Q: The target is a bacterial YjdM C-terminal domain-containing protein: MAVVDVNGVELQSGDNIVVIKDLKLKGSKNSVKQGTKAKIRLTKNENEVECKLDKLGTVVLKTEFIRKA

The starting antibody Fv, numbered sequentially along each chain, is: VH: EVQLVQSGAEVKKPGASVKVSCKASGYTFTDYHMHWVRQAPGQGLEWIGGIFLEIAVKVYRRKFQGRVTMTADTSTSTVYMELSSLRSEDTAVYYCARQDDSGALDVWGQGTLVTVSS VL: DVQVTQSPSSLSASVGDRVTITCRSSQSLLDDDGNNYLSWYLHKPGKAPQLLIYEASKRASGVPDRFSGSGSGTDFTLTISSLQPEDFATYYCMQNYDFPLTFGQGTKVEIK

A model of the two together, with the target as the first chain:
Amino acid sequence: MAVVDVNGVELQSGDNIVVIKDLKLKGSKNSVKQGTKAKIRLTKNENEVECKLDKLGTVVLKTEFIRKA
Amino acid sequence: EVQLVQSGAEVKKPGASVKVSCKASGYTFTDYHMHWVRQAPGQGLEWIGGIFLEIAVKVYRRKFQGRVTMTADTSTSTVYMELSSLRSEDTAVYYCARQDDSGALDVWGQGTLVTVSS
Amino acid sequence: DVQVTQSPSSLSASVGDRVTITCRSSQSLLDDDGNNYLSWYLHKPGKAPQLLIYEASKRASGVPDRFSGSGSGTDFTLTISSLQPEDFATYYCMQNYDFPLTFGQGTKVEIK
């Protein structure tokens, strides 16, 4: 199973990624802004990655919303 | 009428997993976010995590990271929470709750008792 | 993490009494637009929690007007102006300013 970013580039735990669109968290002050950078860990789900984001803590993002940095 | 209906009570042994369902009705499922909150016996309410349905973003409380998985099935308007590697301290009533635009939890499921005992 | 602390942990009161419960946050819950990210819930044994107050002071739909919320920033108060028999419950405040979402430890209201 290969985990790939929005462009089909393979991802590994420890990679740095960039969020490629604003992700609004309705009912929350915070959002995940386009351009946010994070270090990822792979999960058991090939369509998502886990990362720590400032003010949000541990977040799981769909791979379609990220690109490898 | 807005409703959240959860699956029935579970009895599990330590080390097992449990998956609780929460079926939503009476509103547009993806317009709201869903959270899971539990209450252990004699304790207060504890947030576990949430799923932001429109964008499929999930946020988990750190103490549950690695043990909790939240998923959604939009075709059935159902959210699931799976908690693995169960311990006796995971014995609790587990609630799903809908988050409105104010960020408050405006609608709650009836609760699912999960009992973890040897 | 943002912590919210309730006071008192429990109280006993009579029907008709005015009851006041406080919630204090470890950081301000007030945003630049003047919204406070604090809500209050009622929870009875065997029942689901029920939203009472959102945005610190706004009553949820169907909540009697004897329930009111006040405060801003770090200090918040839930007031029950005239306690009724159905108000026996544990009350919780919750902040949704930052993740993780956190609840106060609860205030158990008992009738004498």

A: All structures and outcomes here are computed predictions, with no binding measurements behind them.

Q: What does heavy E54R/G103D do?

A: Heavy Glu54 starts with a salt bridge to target Lys26, and heavy Gly103 grazes target Gly27. Predicted binding is weaker, so the starting design stays. The variant cannot be placed reliably on the target. Arginine may repel Lys26, but the two mutations cannot be judged separately.

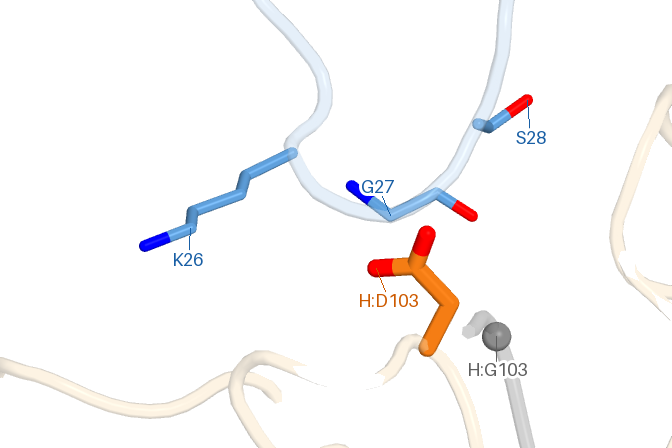
Heavy G103D near target Lys26, Gly27 and Ser28, with the old side chain gray, the new one orange and target residues blue. In every panel, a dashed line is a polar contact in that particular model; the text goes by what most predictions agree on, which may be fewer bonds.

Q: What about heavy F52R with light D31N?

A: Heavy Phe52 rests against target Leu25, while light Asp31 just reaches target Lys29. The calculation disfavors the pair, which is dropped, and gives no dependable binding geometry. Putting a charge against leucine is a plausible cost, though the light mutation may contribute.

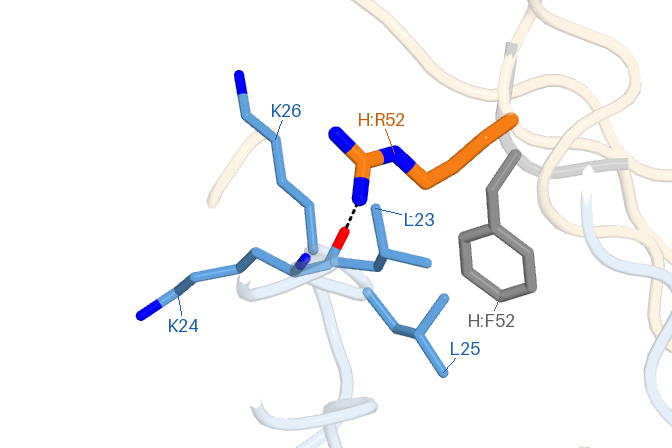
Heavy F52R beside target Leu23, Lys24, Leu25 and Lys26.

Q: How does heavy H33N fare?

A: Heavy His33, in CDR-H1, leans on target Lys26. Predicted affinity is higher, making this the best design so far. Heavy Asn33 hydrogen-bonds to the Lys26 backbone, and light Phe99 gains contact with target Asn30. The compact amide probably suits this loop's exposed backbone better than the ring does.

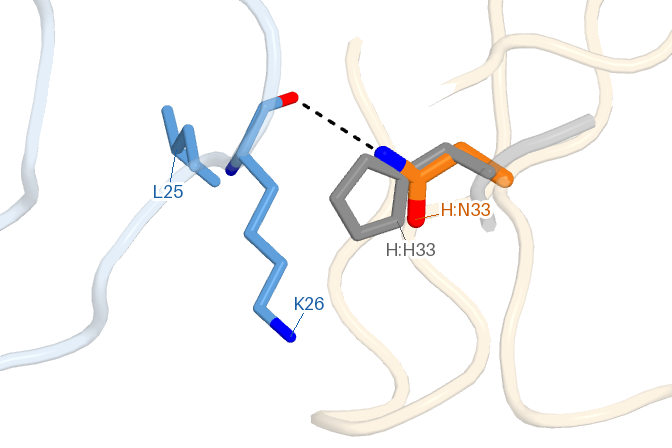
Heavy H33N beside target Leu25 and Lys26.

Q: What happens when heavy K58N is added?

A: Heavy Lys58, in CDR-H2, forms a salt bridge with target Glu48 and meets target Val60 through both packing and a hydrogen bond between backbones. The variant is predicted to bind far worse, so lysine stays. Asparagine keeps both Val60 contacts but loses the salt bridge, which points to the charge pair as the important loss.

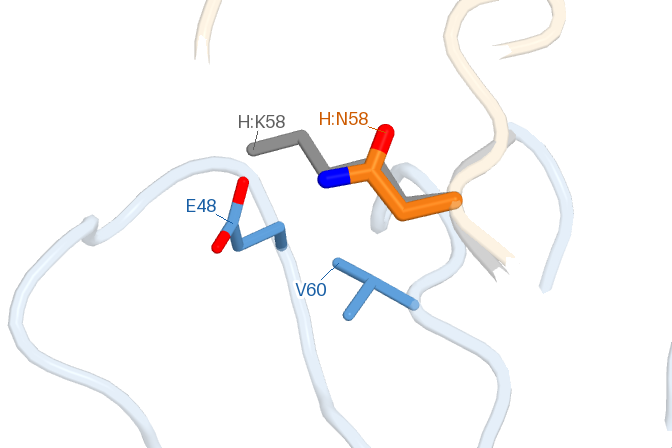
Heavy K58N with target Glu48 and Val60.

Q: And light Y97T?

A: Light Tyr97, in CDR-L3, lies against target Lys29, and their backbones share a hydrogen bond. Predicted binding is essentially unchanged, and tyrosine is retained. Threonine still contacts Lys29, while its backbone bonds to target Asn30. Hydrogen bonds appear from heavy Gln99 to target Lys26 and from light Leu30 to Lys29, but light Asn96 loses its bond to target Gly27, and light Phe99 leaves target Ser28 and Asn30. The gains and losses seem to cancel.

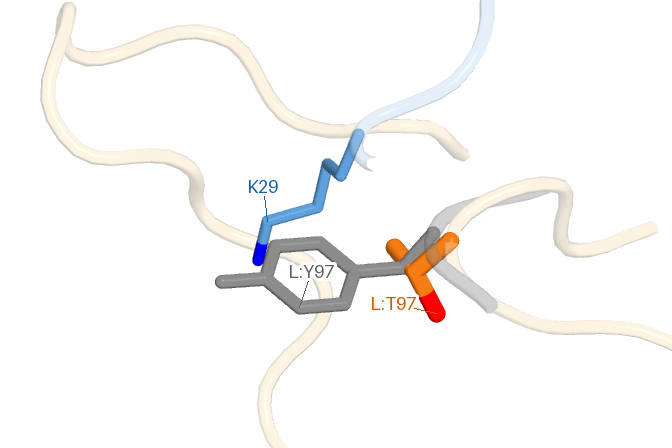
Light Y97T next to target Lys29.

Q: What comes of heavy A56G?

A: Heavy Ala56 sits against target Lys62. Predicted binding is improved, so the mutation joins heavy H33N in the best design so far. Glycine only brushes target Val60 and Lys62, so contacts do not explain the gain. Its backbone freedom might help CDR-H2 settle beside the target strand.

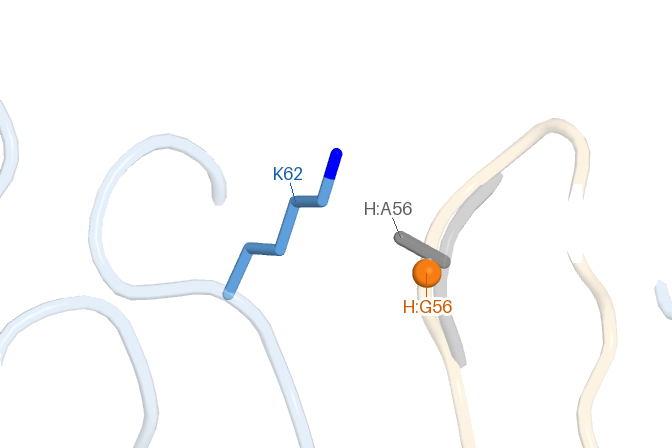
Heavy A56G next to target Lys62.

Q: How about light D31M?

A: In the best design so far, light Asp31 of CDR-L1 rests on target Lys29. Predicted affinity is lower, and aspartate stays. Methionine keeps that contact, and light Asp98 gains packing and a salt bridge with Lys29. However, heavy Tyr60 loses its packing against target Thr58, as does light Phe99 against target Ser28. An acid at light position 31 probably complements the lysine better than a neutral chain.

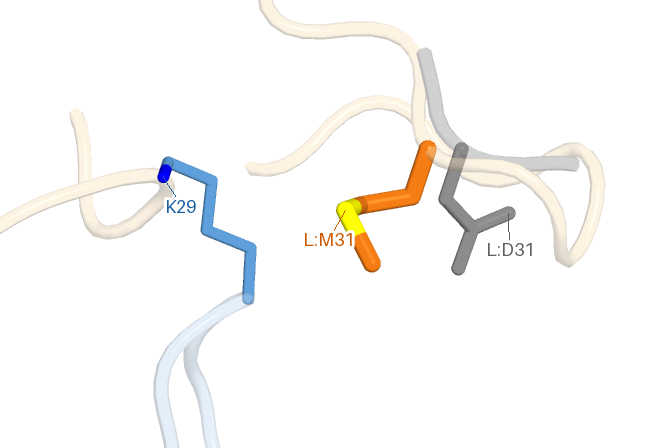
Light D31M beside target Lys29.

Q: What is the effect of heavy N33T with light D98K?

A: Heavy Asn33 bonds to the backbone of target Lys26, and light Asp98 hydrogen-bonds to target Asn30. The pair is predicted to bind worse and is set aside. Both bonds vanish: threonine hardly reaches Lys26, and lysine only skims target Asn30 and Lys55. Heavy Gln99 gains a bond to Lys26, but the light chain loses contacts along target Gly27, Ser28 and Lys29. A disrupted hydrogen-bond network is the likely cost, and either mutation could be responsible.

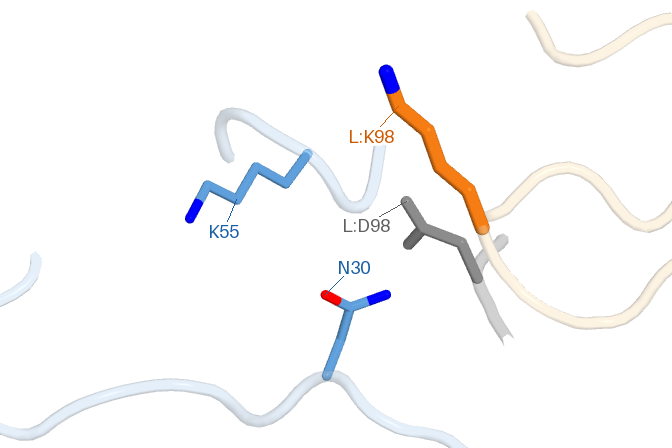
Light D98K with target Asn30 and Lys55.

Q: And heavy D101E?

A: Heavy Asp101, in CDR-H3, has only glancing contact with target Lys26 and Gly27. Predicted affinity is about the same, so the mutation is not kept. Glutamate just grazes Gly27. Lengthening a peripheral side chain while preserving its charge apparently matters little.

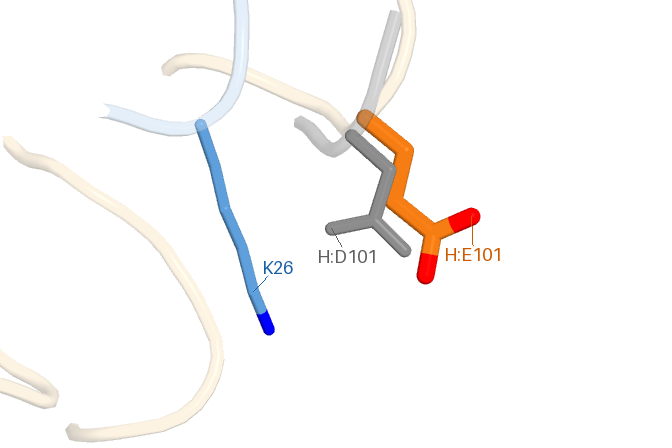
Heavy D101E near target Lys26.

Q: What does heavy K58L do?

A: Heavy Lys58 pairs with target Glu48 and lies along target Val60. Predicted binding is much weaker, and lysine again stays. Leucine preserves the packing and backbone bond with Val60, but the salt bridge goes, along with packing of heavy Val57 on target Leu61 and heavy Tyr60 on Val60. Since neither polar asparagine nor hydrophobic leucine substitutes, the positive charge is probably what counts.

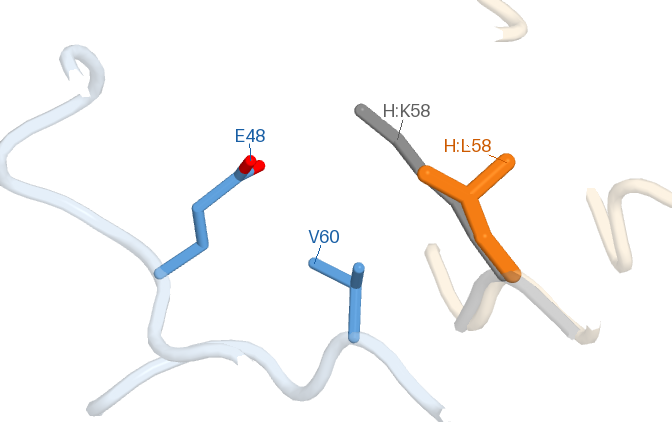
Heavy K58L with target Glu48 and Val60.

Q: How does heavy V57D with light F99S fare?

A: Heavy Val57 nestles against target Leu25 and Leu61, while light Phe99 contacts target Leu25, Ser28, Asn30 and Leu56. The calculation strongly disfavors this variant, and it is dropped. No trustworthy model of the complex emerges. Making both hydrophobic side chains polar may undo the packing around Leu25, though this variant cannot apportion the effect.

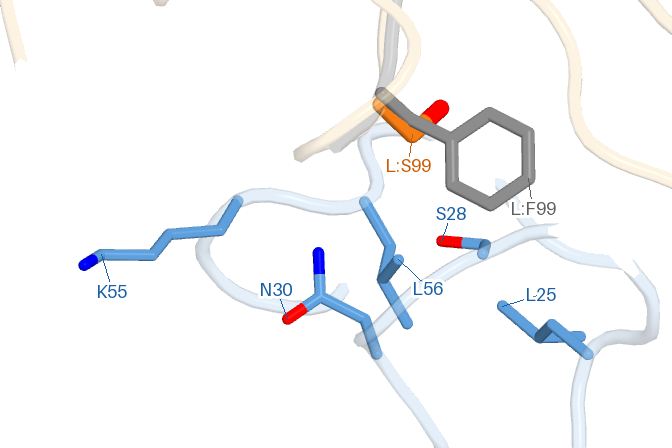
Light F99S among target Leu25, Ser28, Asn30, Lys55 and Leu56.

Q: What about heavy D100L with light F99S?

A: Heavy Asp100 has no consistent target contact, and light Phe99 touches target Leu25, Ser28, Asn30 and Leu56. Predicted binding is stronger, so both mutations enter the best design so far, alongside heavy H33N/A56G. Heavy Leu100 merely brushes target Gly27, and light Ser99 trades the ring's packing for a hydrogen bond from its backbone to Asn30. These contacts do not readily explain the gain, and neither mutation can be credited alone. Serine is tolerated in this setting, which suggests that heavy V57D was the main problem in the previous variant.

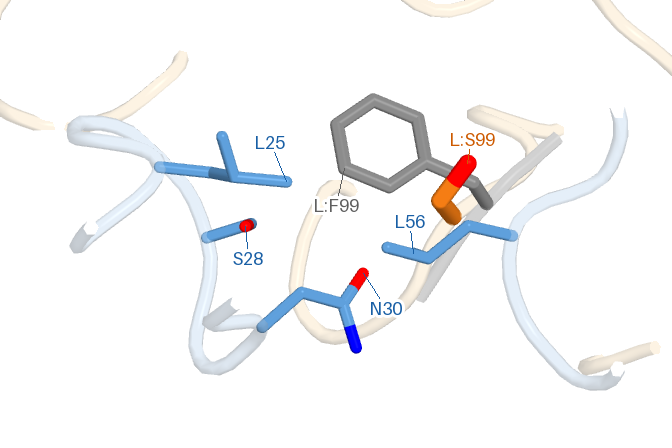
Light F99S among target Leu25, Ser28, Asn30 and Leu56.

Q: What happens with heavy V57K?

A: Heavy Val57 still sits against target Leu25 and Leu61. Predicted affinity is far lower, so valine stays. The variant has no reliable placement from which to read new contacts. Together with the aspartate variant, it suggests that this hydrophobic patch accepts neither sign of charge.

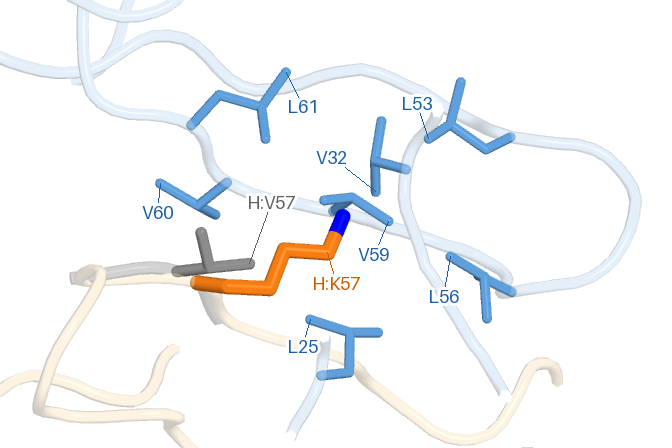
Heavy V57K, laid onto the earlier design's pose, among target residues including Leu25, Val59, Val60 and Leu61.

Q: And heavy F52I?

A: The ring of heavy Phe52 lies on target Leu25. Predicted binding is greatly reduced, and the mutation is not kept. Isoleucine scarcely reaches Leu25, and light Ser99 loses its bond to target Asn30, although heavy Gln65 gains contact with target Thr58. Hydrophobicity alone appears insufficient without the ring's reach and flat shape.

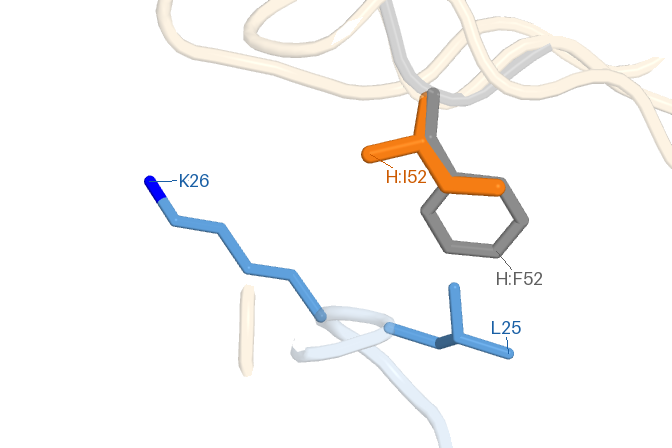
Heavy F52I beside target Leu25 and Lys26.

Q: What comes of heavy G103S?

A: Heavy Gly103, in CDR-H3, makes marginal contact with target Gly27. The variant is predicted to bind much worse, so glycine remains. Serine presses against Gly27, heavy Asp31 and Gln99 gain hydrogen bonds to target Lys26 and Gly27 respectively, and heavy Ile55 meets target Leu23. Light Ser99 loses its bond to target Asn30. The contacts do not account for so large a drop. Possibly a side chain here crowds the target loop or strains CDR-H3, which would also fit the variant containing heavy G103D.

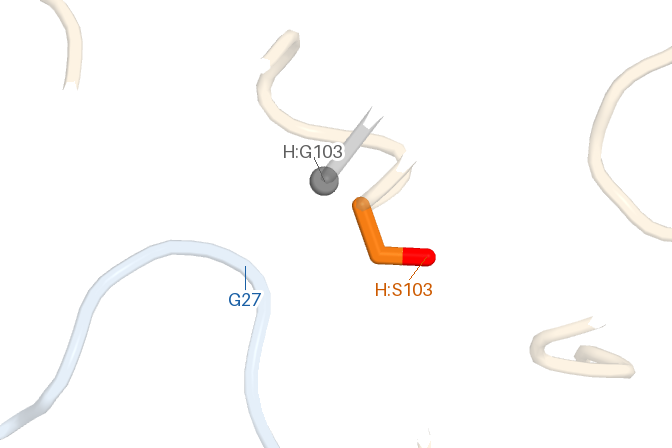
Heavy G103S next to target Gly27.

Q: How about heavy F52D?

A: This replaces the heavy Phe52 ring that covers target Leu25. Predicted affinity is much lower, and phenylalanine stays. Aspartate gives up that packing and bonds to the backbone of target Lys26. Heavy Asp31 and Glu54 add contacts with Lys26, as does heavy Gln65 with target Thr58, while heavy Tyr60 leaves target Val60 and light Ser99 loses its bond to target Asn30. The new contacts seemingly cannot replace a ring on Leu25, consistent with the isoleucine and arginine variants.

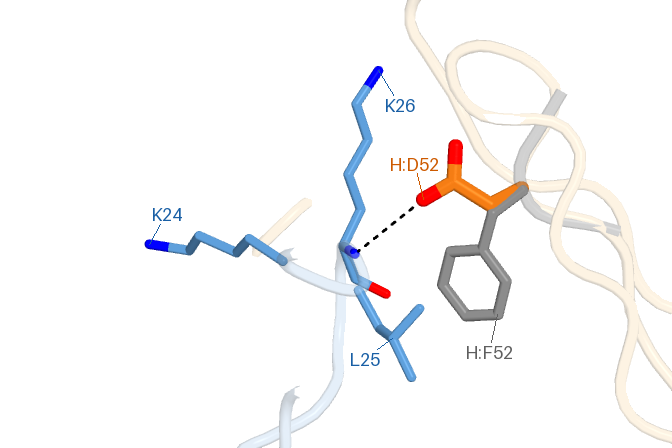
Heavy F52D beside target Lys24, Leu25 and Lys26.

Q: Which design ranks highest overall?

A: The one with heavy H33N/A56G/D100L and light F99S is predicted to bind far better than the start, and its interface is modelled with confidence. Its sequence is: VH: EVQLVQSGAEVKKPGASVKVSCKASGYTFTDYNMHWVRQAPGQGLEWIGGIFLEIGVKVYRRKFQGRVTMTADTSTSTVYMELSSLRSEDTAVYYCARQLDSGALDVWGQGTLVTVSS VL: DVQVTQSPSSLSASVGDRVTITCRSSQSLLDDDGNNYLSWYLHKPGKAPQLLIYEASKRASGVPDRFSGSGSGTDFTLTISSLQPEDFATYYCMQNYDSPLTFGQGTKVEIK

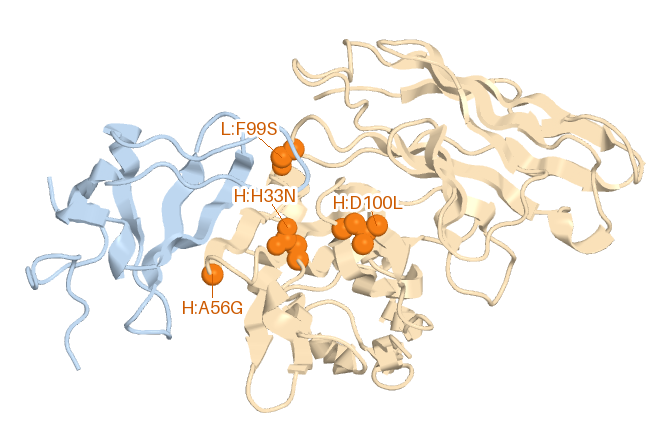
The whole final complex, with the target pale blue, the binder pale orange and side chains that differ from the start as orange spheres.

Q: What does this target want from a binder?

A: The predictions favor a hydrophobic center in CDR-H2, with aromatic heavy Phe52 on target Leu25 and nonpolar heavy Val57 against target Leu25 and Leu61. Beside it, they favor a positive charge at heavy position 58 for target Glu48. The backbones of heavy Lys58 and Tyr60 pair with the target strand at Val60 and Thr58, and glycine is preferred to alanine at heavy position 56.

Along the target loop from Lys26 to Asn30, the favored design offers acids to the lysines: heavy Glu54 for Lys26 and light Asp31 for Lys29. Heavy Asn33 supplies a small amide for the loop's backbone, and light Asn96 through Ser99 add further hydrogen bonds. Heavy Leu100 and light Ser99 are supported only as a pair.

The calculations argue against a charge at heavy position 57, removing the ring at heavy 52, neutralizing heavy 58 or adding a side chain at heavy 103. Extra contacts elsewhere do not make up for such changes in predicted affinity.